A phenylalanine, flanked by aliphatic side chains and a largely acidic rim, marks the binding site on the target, an RGS domain-containing protein from Myrmicinae. The binder is a 67-residue minibinder. All structures and binding outcomes described here come from computation, and none has been measured.

Target sequence: MSLSNQMFKCDCIKTNNLTKDELNRITDDVNKALIDSKGNELFESYLSQFKFLDGLVSLRLYNTCSEILNEKQNRSSQSNLSEEALESLITKVKMIKKTIEEEDITAIDFHIMSDLNKALEAKNKEKLLGVLERIKEECQNSLRDLHQNFRCYVLKK

Starting binder: PPGEYSEEDAFSLMIWAYKSFVRAERRGSGAALERARRYRRNLLALLRDYAGTPATDRALREIRRMQ

That phenylalanine, target F110, initially meets binder L13 and W16 from helix 1 and N42 and L46 from helix 2. On one side, the binder's N-terminal loop lies along target S114, K118 and E121. On the other, binder R23 and R27 reach target D104. Each step mutates the best design so far, called the baseline.

The first step, D9->H in helix 1, is predicted to make the binder bind far better. The aspartate rests on target N117 with its negative charge close to that of E121. Histidine keeps the N117 contact, adds one with target K118 and hydrogen-bonds to the backbone of S114. Relief of repulsion and a closer fit probably both contribute, and H9 enters the baseline.

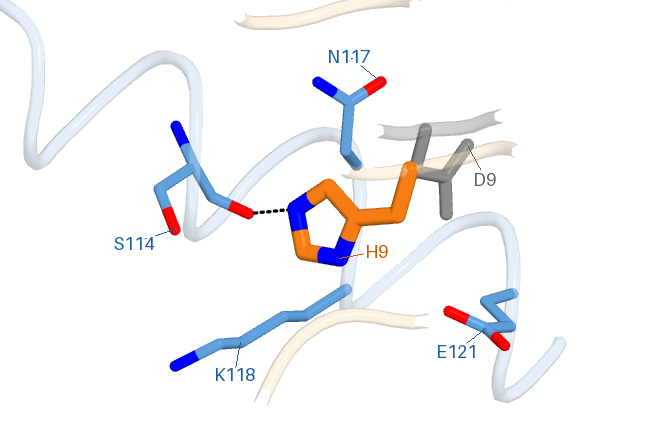
D9->H beside target S114, N117, K118 and E121, with the old side chain gray, the new one orange and target residues blue. Throughout, dashed lines are the polar contacts of just the one model drawn; the description keeps to bonds found in a majority of the models.

If S6->R in the loop and R35->Q in helix 2 are tested together, they should come out far behind the baseline. R6 replaces the serine's hydrogen bond to target E121 with a salt bridge, while Q35 all but loses contact with target T106. Binder R23 also loses its hydrogen bond to the target E101 backbone, and R27 its salt bridge to target D54. The cost cannot be divided between the mutations, and neither is kept.

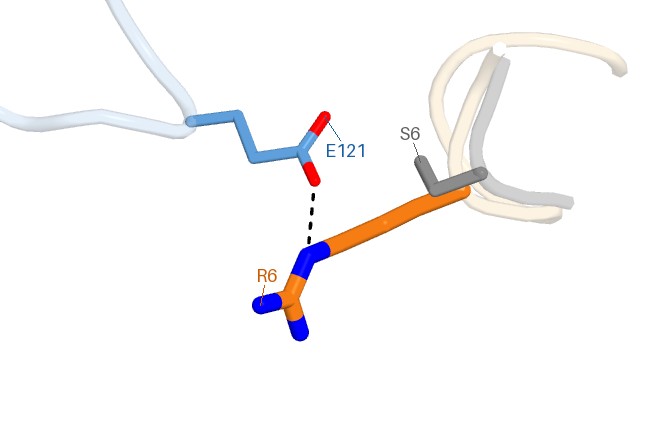
S6->R beside target E121.

The variant combining H9->S, L13->S and R35->L is a much weaker predicted binder than the baseline. It cannot be placed reliably on the target, so its contacts are unknown. A small, polar serine is unlikely to reproduce the packing of L13 against target F110, M113 and S114, although the other mutations may matter too.

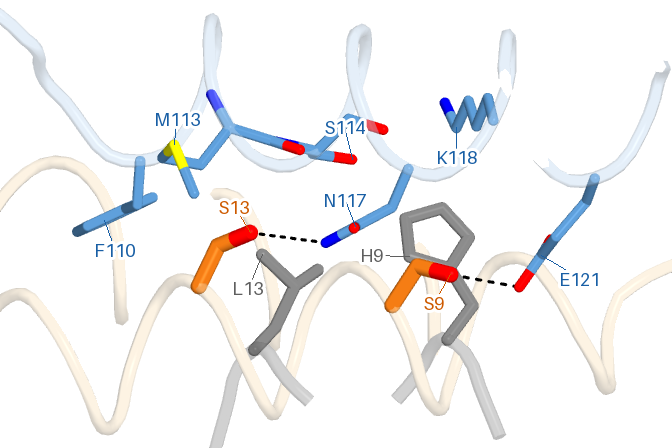
L13->S and H9->S with target F110, M113, S114, N117, K118 and E121.

N42->Q, in helix 2, makes modelled binding far worse. Either amide lies against target F110, but with the longer one binder L13 loses contact with target S114, and binder Y39 loses its hydrogen bond to the target I108 backbone. In this baseline, the extra methylene seems to unsettle neighbouring contacts.

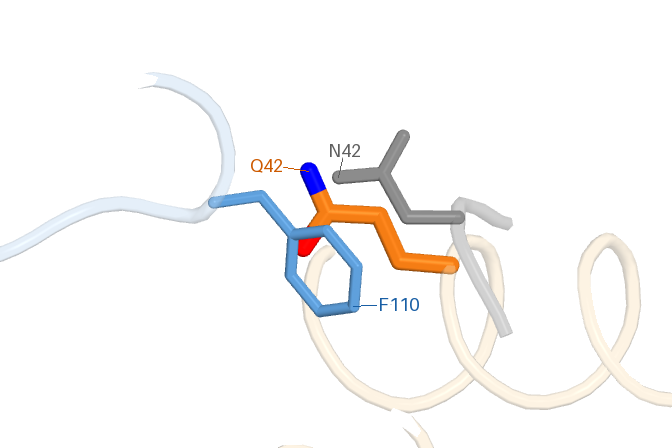
N42->Q beside target F110.

The loop mutation Y5->A is expected to fall far behind the baseline. Tyrosine hydrogen-bonds to target S114 and lies against S114 and K118, whereas alanine touches only E121. The salt bridge from binder E4 to target K118 disappears, as does the bond from binder R23 to the target E101 backbone. The ring and its hydroxyl plausibly hold the loop in position.

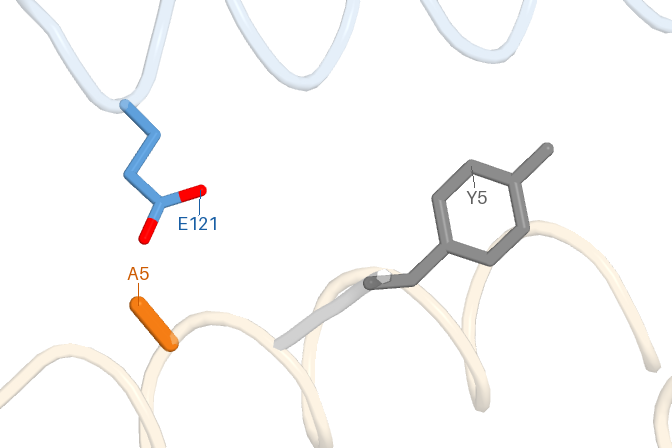
Y5->A near target E121, with the old binder laid onto the new pose.

Set against the baseline, the variant with S12->R, W16->F and N42->R is computed to bind much more weakly. Before, binder S12 hydrogen-bonds to target K97 and E101, while W16 and N42 meet F110. Now the binder sits differently, with R12 on target N149 and C152, F16 on target F52, D145 and L146, and R42 on target K51. The long, positive arginines may fit the original site poorly, but neither is tried alone.

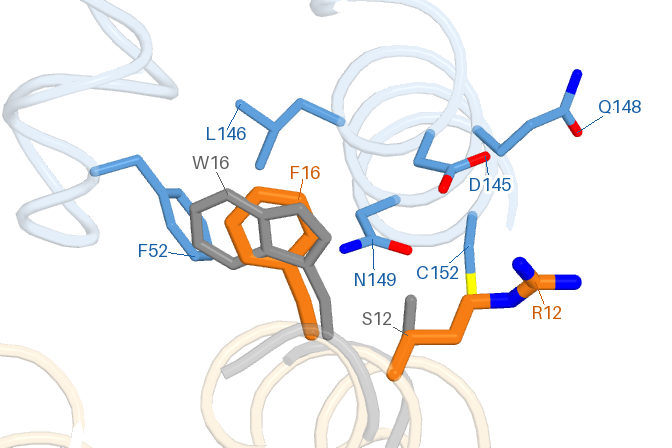
W16->F and S12->R with target F52, D145, L146, N149 and C152, the old binder laid onto the new pose.

Pairing W16->F with N42->Q makes predicted binding far worse. Tryptophan spans target E101, I108, D109, F110 and M113, of which the smaller ring retains D109 and M113. Q42 stays on F110, and binder S6 loses its hydrogen bond to target E121. Since N42->Q is already costly alone, this step says little about position 16.

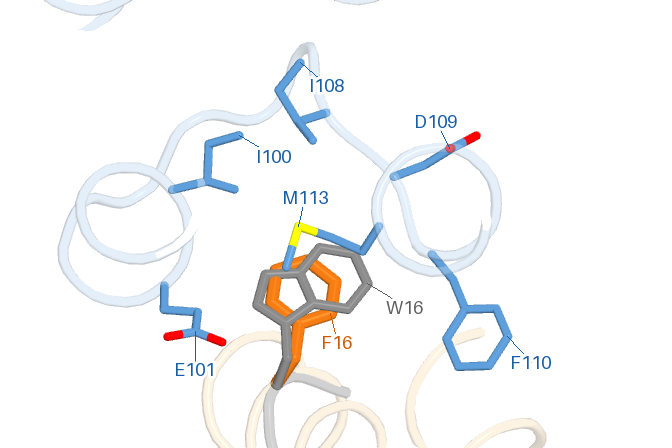
W16->F with target I100, E101, I108, D109, F110 and M113.

If W16->F is tested by itself, it should come out about level with the baseline. Phenylalanine gives up much of the tryptophan's reach but settles against target I100 and M113. Covering these hydrophobic side chains appears sufficient, which points to N42->Q as the main liability in the previous step. The baseline keeps W16.

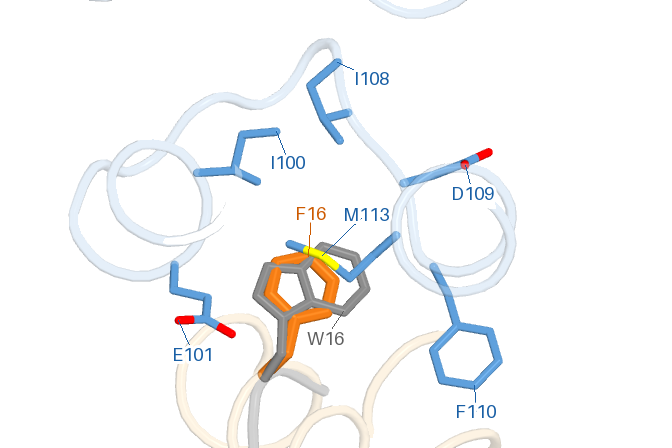
W16->F among target I100, E101, I108, D109, F110 and M113.

The K19->E variant, altered in helix 1, is a much weaker binder in the model. Lysine only grazes target E101 and glutamate finds no lasting partner, so direct contacts do not explain the loss. Longer-range electrostatics may, since the mutation turns a positive charge negative near the target's acidic stretch from E101 to D104.

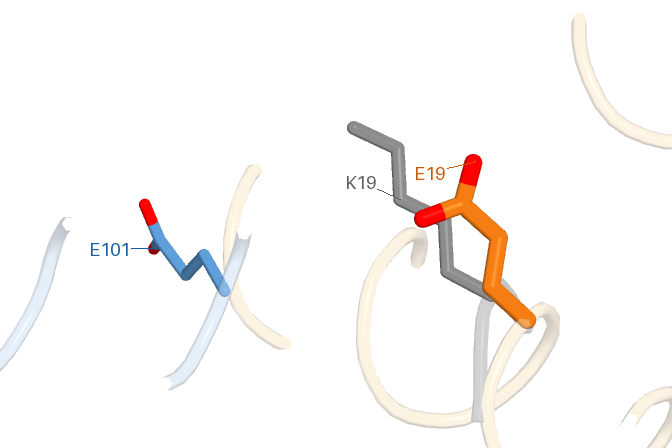
K19->E near target E101.

N42->L is predicted to make the binder bind far worse. Leucine might seem a natural partner for target F110, which the asparagine touches, yet the variant has no dependable placement from which to read a cause. Greater hydrophobicity beside an aromatic ring does not guarantee a gain.

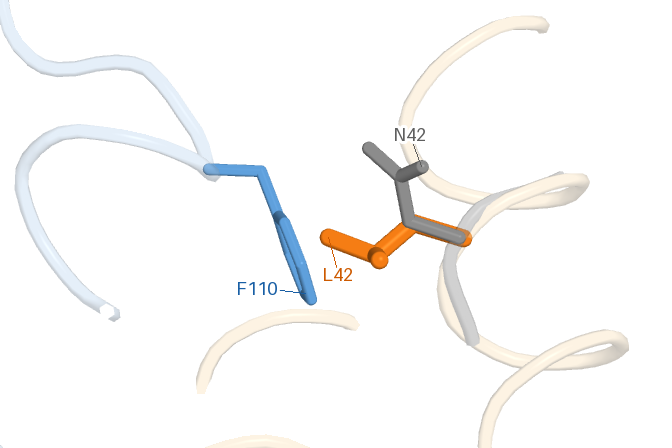
N42->L beside target F110, with the variant laid onto the earlier design's pose.

A binder carrying S6->K is expected to trail the baseline by a wide margin. Lysine forms a salt bridge with target E121, but the hydrogen bonds from binder S12 to target K97 and from binder Y39 to the target I108 backbone are lost. As with arginine earlier, a new charge pair here accompanies losses elsewhere, suggesting that the short serine lets the binder seat better.

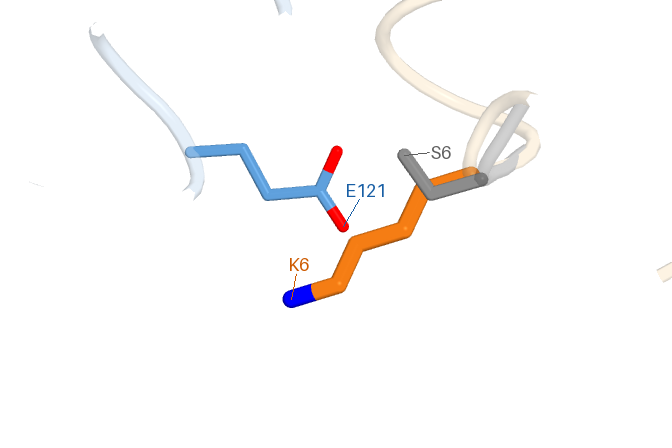
S6->K beside target E121.

The H9->Y variant is a stronger predicted binder than the baseline. Tyrosine gives up the bond to the target S114 backbone and the K118 contact, lying instead across N117, L120 and E121. Binder A17 also comes into contact with target F110. The larger, uncharged ring probably covers this face of the target helix better, and Y9 is carried forward.

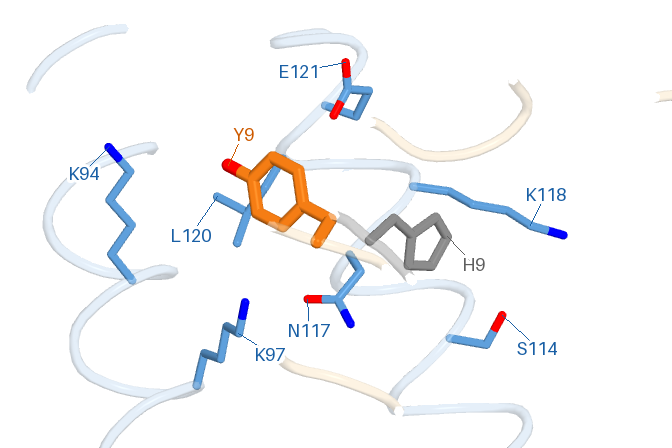
H9->Y with target S114, N117, K118, L120 and E121 among the residues drawn.

Together, W16->F and Y39->F improve modelled binding. F16 holds target I100, E101 and M113 while releasing D109 and F110. In helix 2, F39 lacks the hydroxyl that bonded to the target I108 backbone and now rests on those same D109 and F110. Binder S12 gains a hydrogen bond to target E101, and binder R23 and R35 bond to the backbones of target E102 and I105 respectively, although binder S6 lets go of target E121. The rings may complement each other, but Y39->F is not tried alone. Both join the baseline.

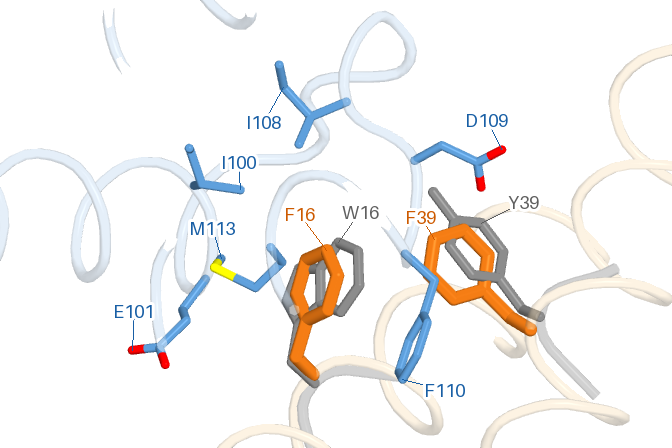
W16->F and Y39->F with target I100, E101, I108, D109, F110 and M113.

If F16->R is tested, it should come out far behind this baseline. The contacts with target I100, E101 and M113 vanish, arginine makes no stable replacement, and the binder shifts to another pose. Despite the acids nearby, this patch seems to need a nonpolar ring more than a positive charge.

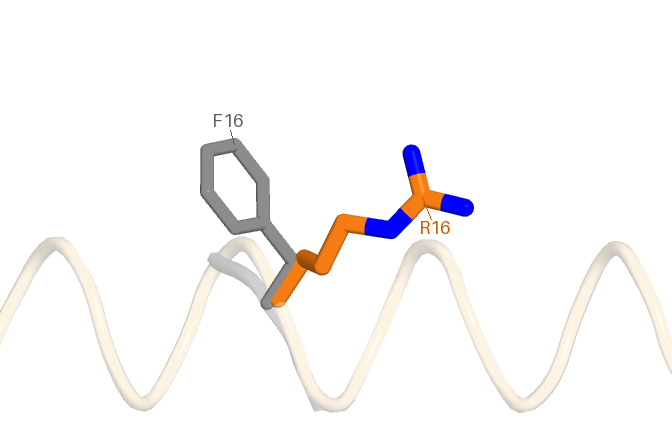
F16->R with the old binder laid onto the new pose and no target residue close enough to draw.

The variant with F16->Y, R23->H and L46->V is predicted to be roughly equivalent to the baseline. Y16 keeps the phenylalanine's contacts and adds a hydrogen bond to the target I108 backbone, and V46 still reaches F110. H23 stays against target D104 but lacks the arginine's bonds to the backbone of E101, E102 and E103, while binder S12 loses its bond to E101. Gains and losses may cancel, and the baseline is unchanged.

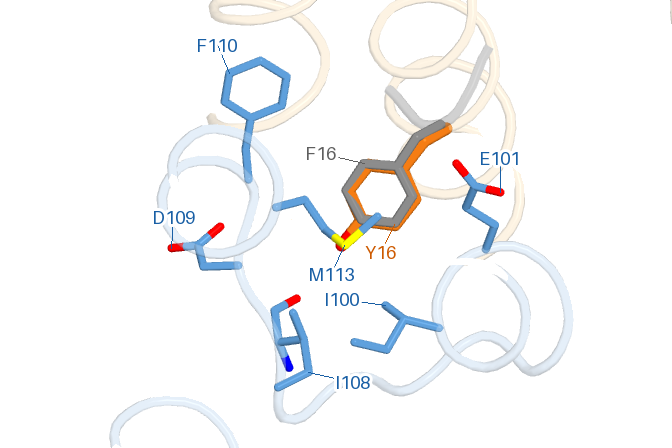
F16->Y with target I100, E101, I108, D109, F110 and M113.

Combining Y9->D, R27->H and F39->L makes computed binding far worse. D9 returns a negative charge to the vicinity of target E121, H27 forfeits the salt bridges to target D54 and D104, and L39 scarcely reaches target D109 and F110. Binder F16 and R35 pick up contacts with D109, but F16 leaves target I100, and binder S12 and R23 lose hydrogen bonds. Each mutation could contribute, and the first step gives independent reason to suspect the aspartate.

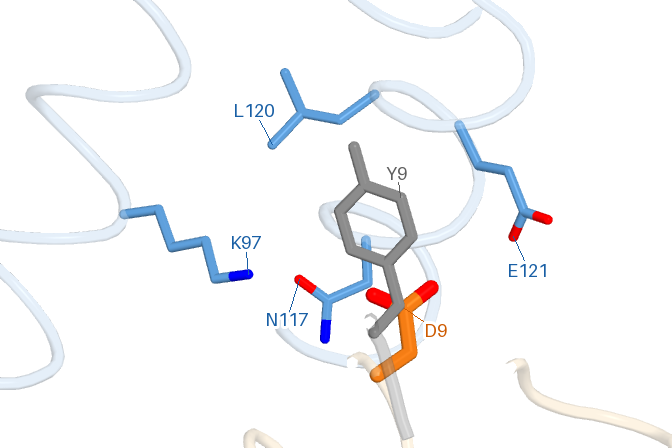
Y9->D with target K97, N117, L120 and E121.

With Y5->D and F16->G, the binder is expected to finish far behind the baseline. D5 abandons target S114 and K118, G16 has no side chain to offer I100, E101 or M113, and the pose changes. This agrees with the separate losses on removing either ring, though glycine may also destabilize helix 1.

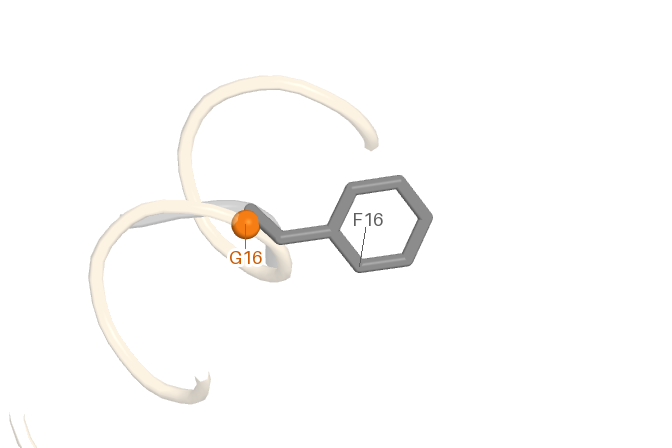
F16->G with the old binder laid onto the new pose and no target residue within drawing range.

The E34->R variant, altered in helix 2, is modelled as binding about as well as the baseline. Neither side chain engages the target consistently, so added positive charge seems to offer little at this position. The mutation is not retained.

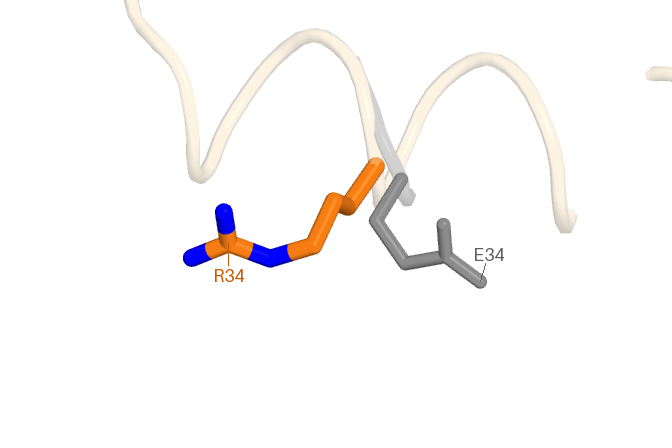
E34->R, with no target residue near enough to be shown.

Y9->I, S12->D and N42->Q together are predicted to make the binder bind better. I9 keeps target N117 and E121 but not L120. D12 exchanges the serine's hydrogen bonds for a salt bridge with target K97, despite the like charge of E101 nearby. Q42 remains on target F110, and binder S6 regains its bond to target E121. No single mutation can take the credit. N42->Q was strongly unfavorable earlier, so either the changed surroundings, now including F39, accommodate it or its companions outweigh its cost. All three are kept.

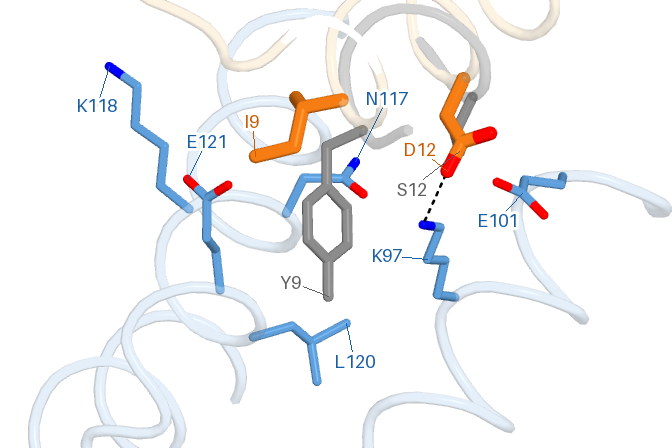
Y9->I and S12->D with target K97, E101, N117, K118, L120 and E121.

This design is the best overall, with a confidently modelled interface and far better predicted binding than the start. Its net mutations are D9->I, S12->D, W16->F, Y39->F and N42->Q.

Final binder: PPGEYSEEIAFDLMIFAYKSFVRAERRGSGAALERARRFRRQLLALLRDYAGTPATDRALREIRRMQ

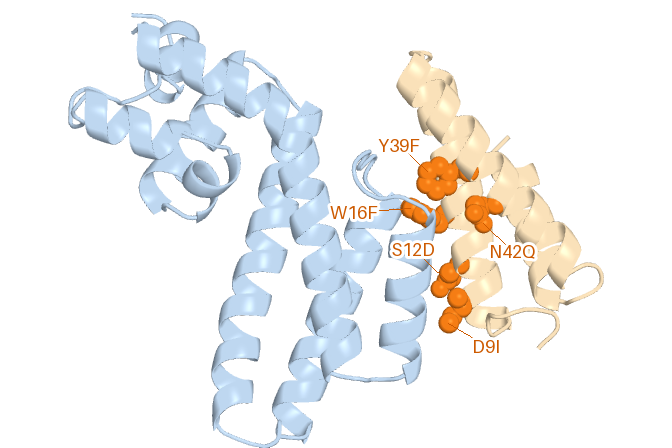
The whole final complex, with the target pale blue, the binder pale orange and the side chains that differ from the start as orange spheres.

The predictions favor a binder that surrounds target F110 with nonpolar side chains, here L13, A17, F39 and L46, and lays an aromatic ring from position 16 on target I100 and M113. Tryptophan, phenylalanine and tyrosine all appear workable there. Along the target helix from S114 to E121, they favor binder Y5, a short serine at 6, and a sizeable uncharged residue such as tyrosine or isoleucine at 9. Position 42 does best with an amide, the choice apparently depending on the rest of the design.

Around this core, the favored charges are local. The best design keeps binder K19, R23 and R27 toward the target's acidic rim, and serine or aspartate at 12 can engage target K97. The predictions argue against acids at binder positions 9 and 19, long basic side chains at 6, leucine at 42, and removal of the ring at either 5 or 16.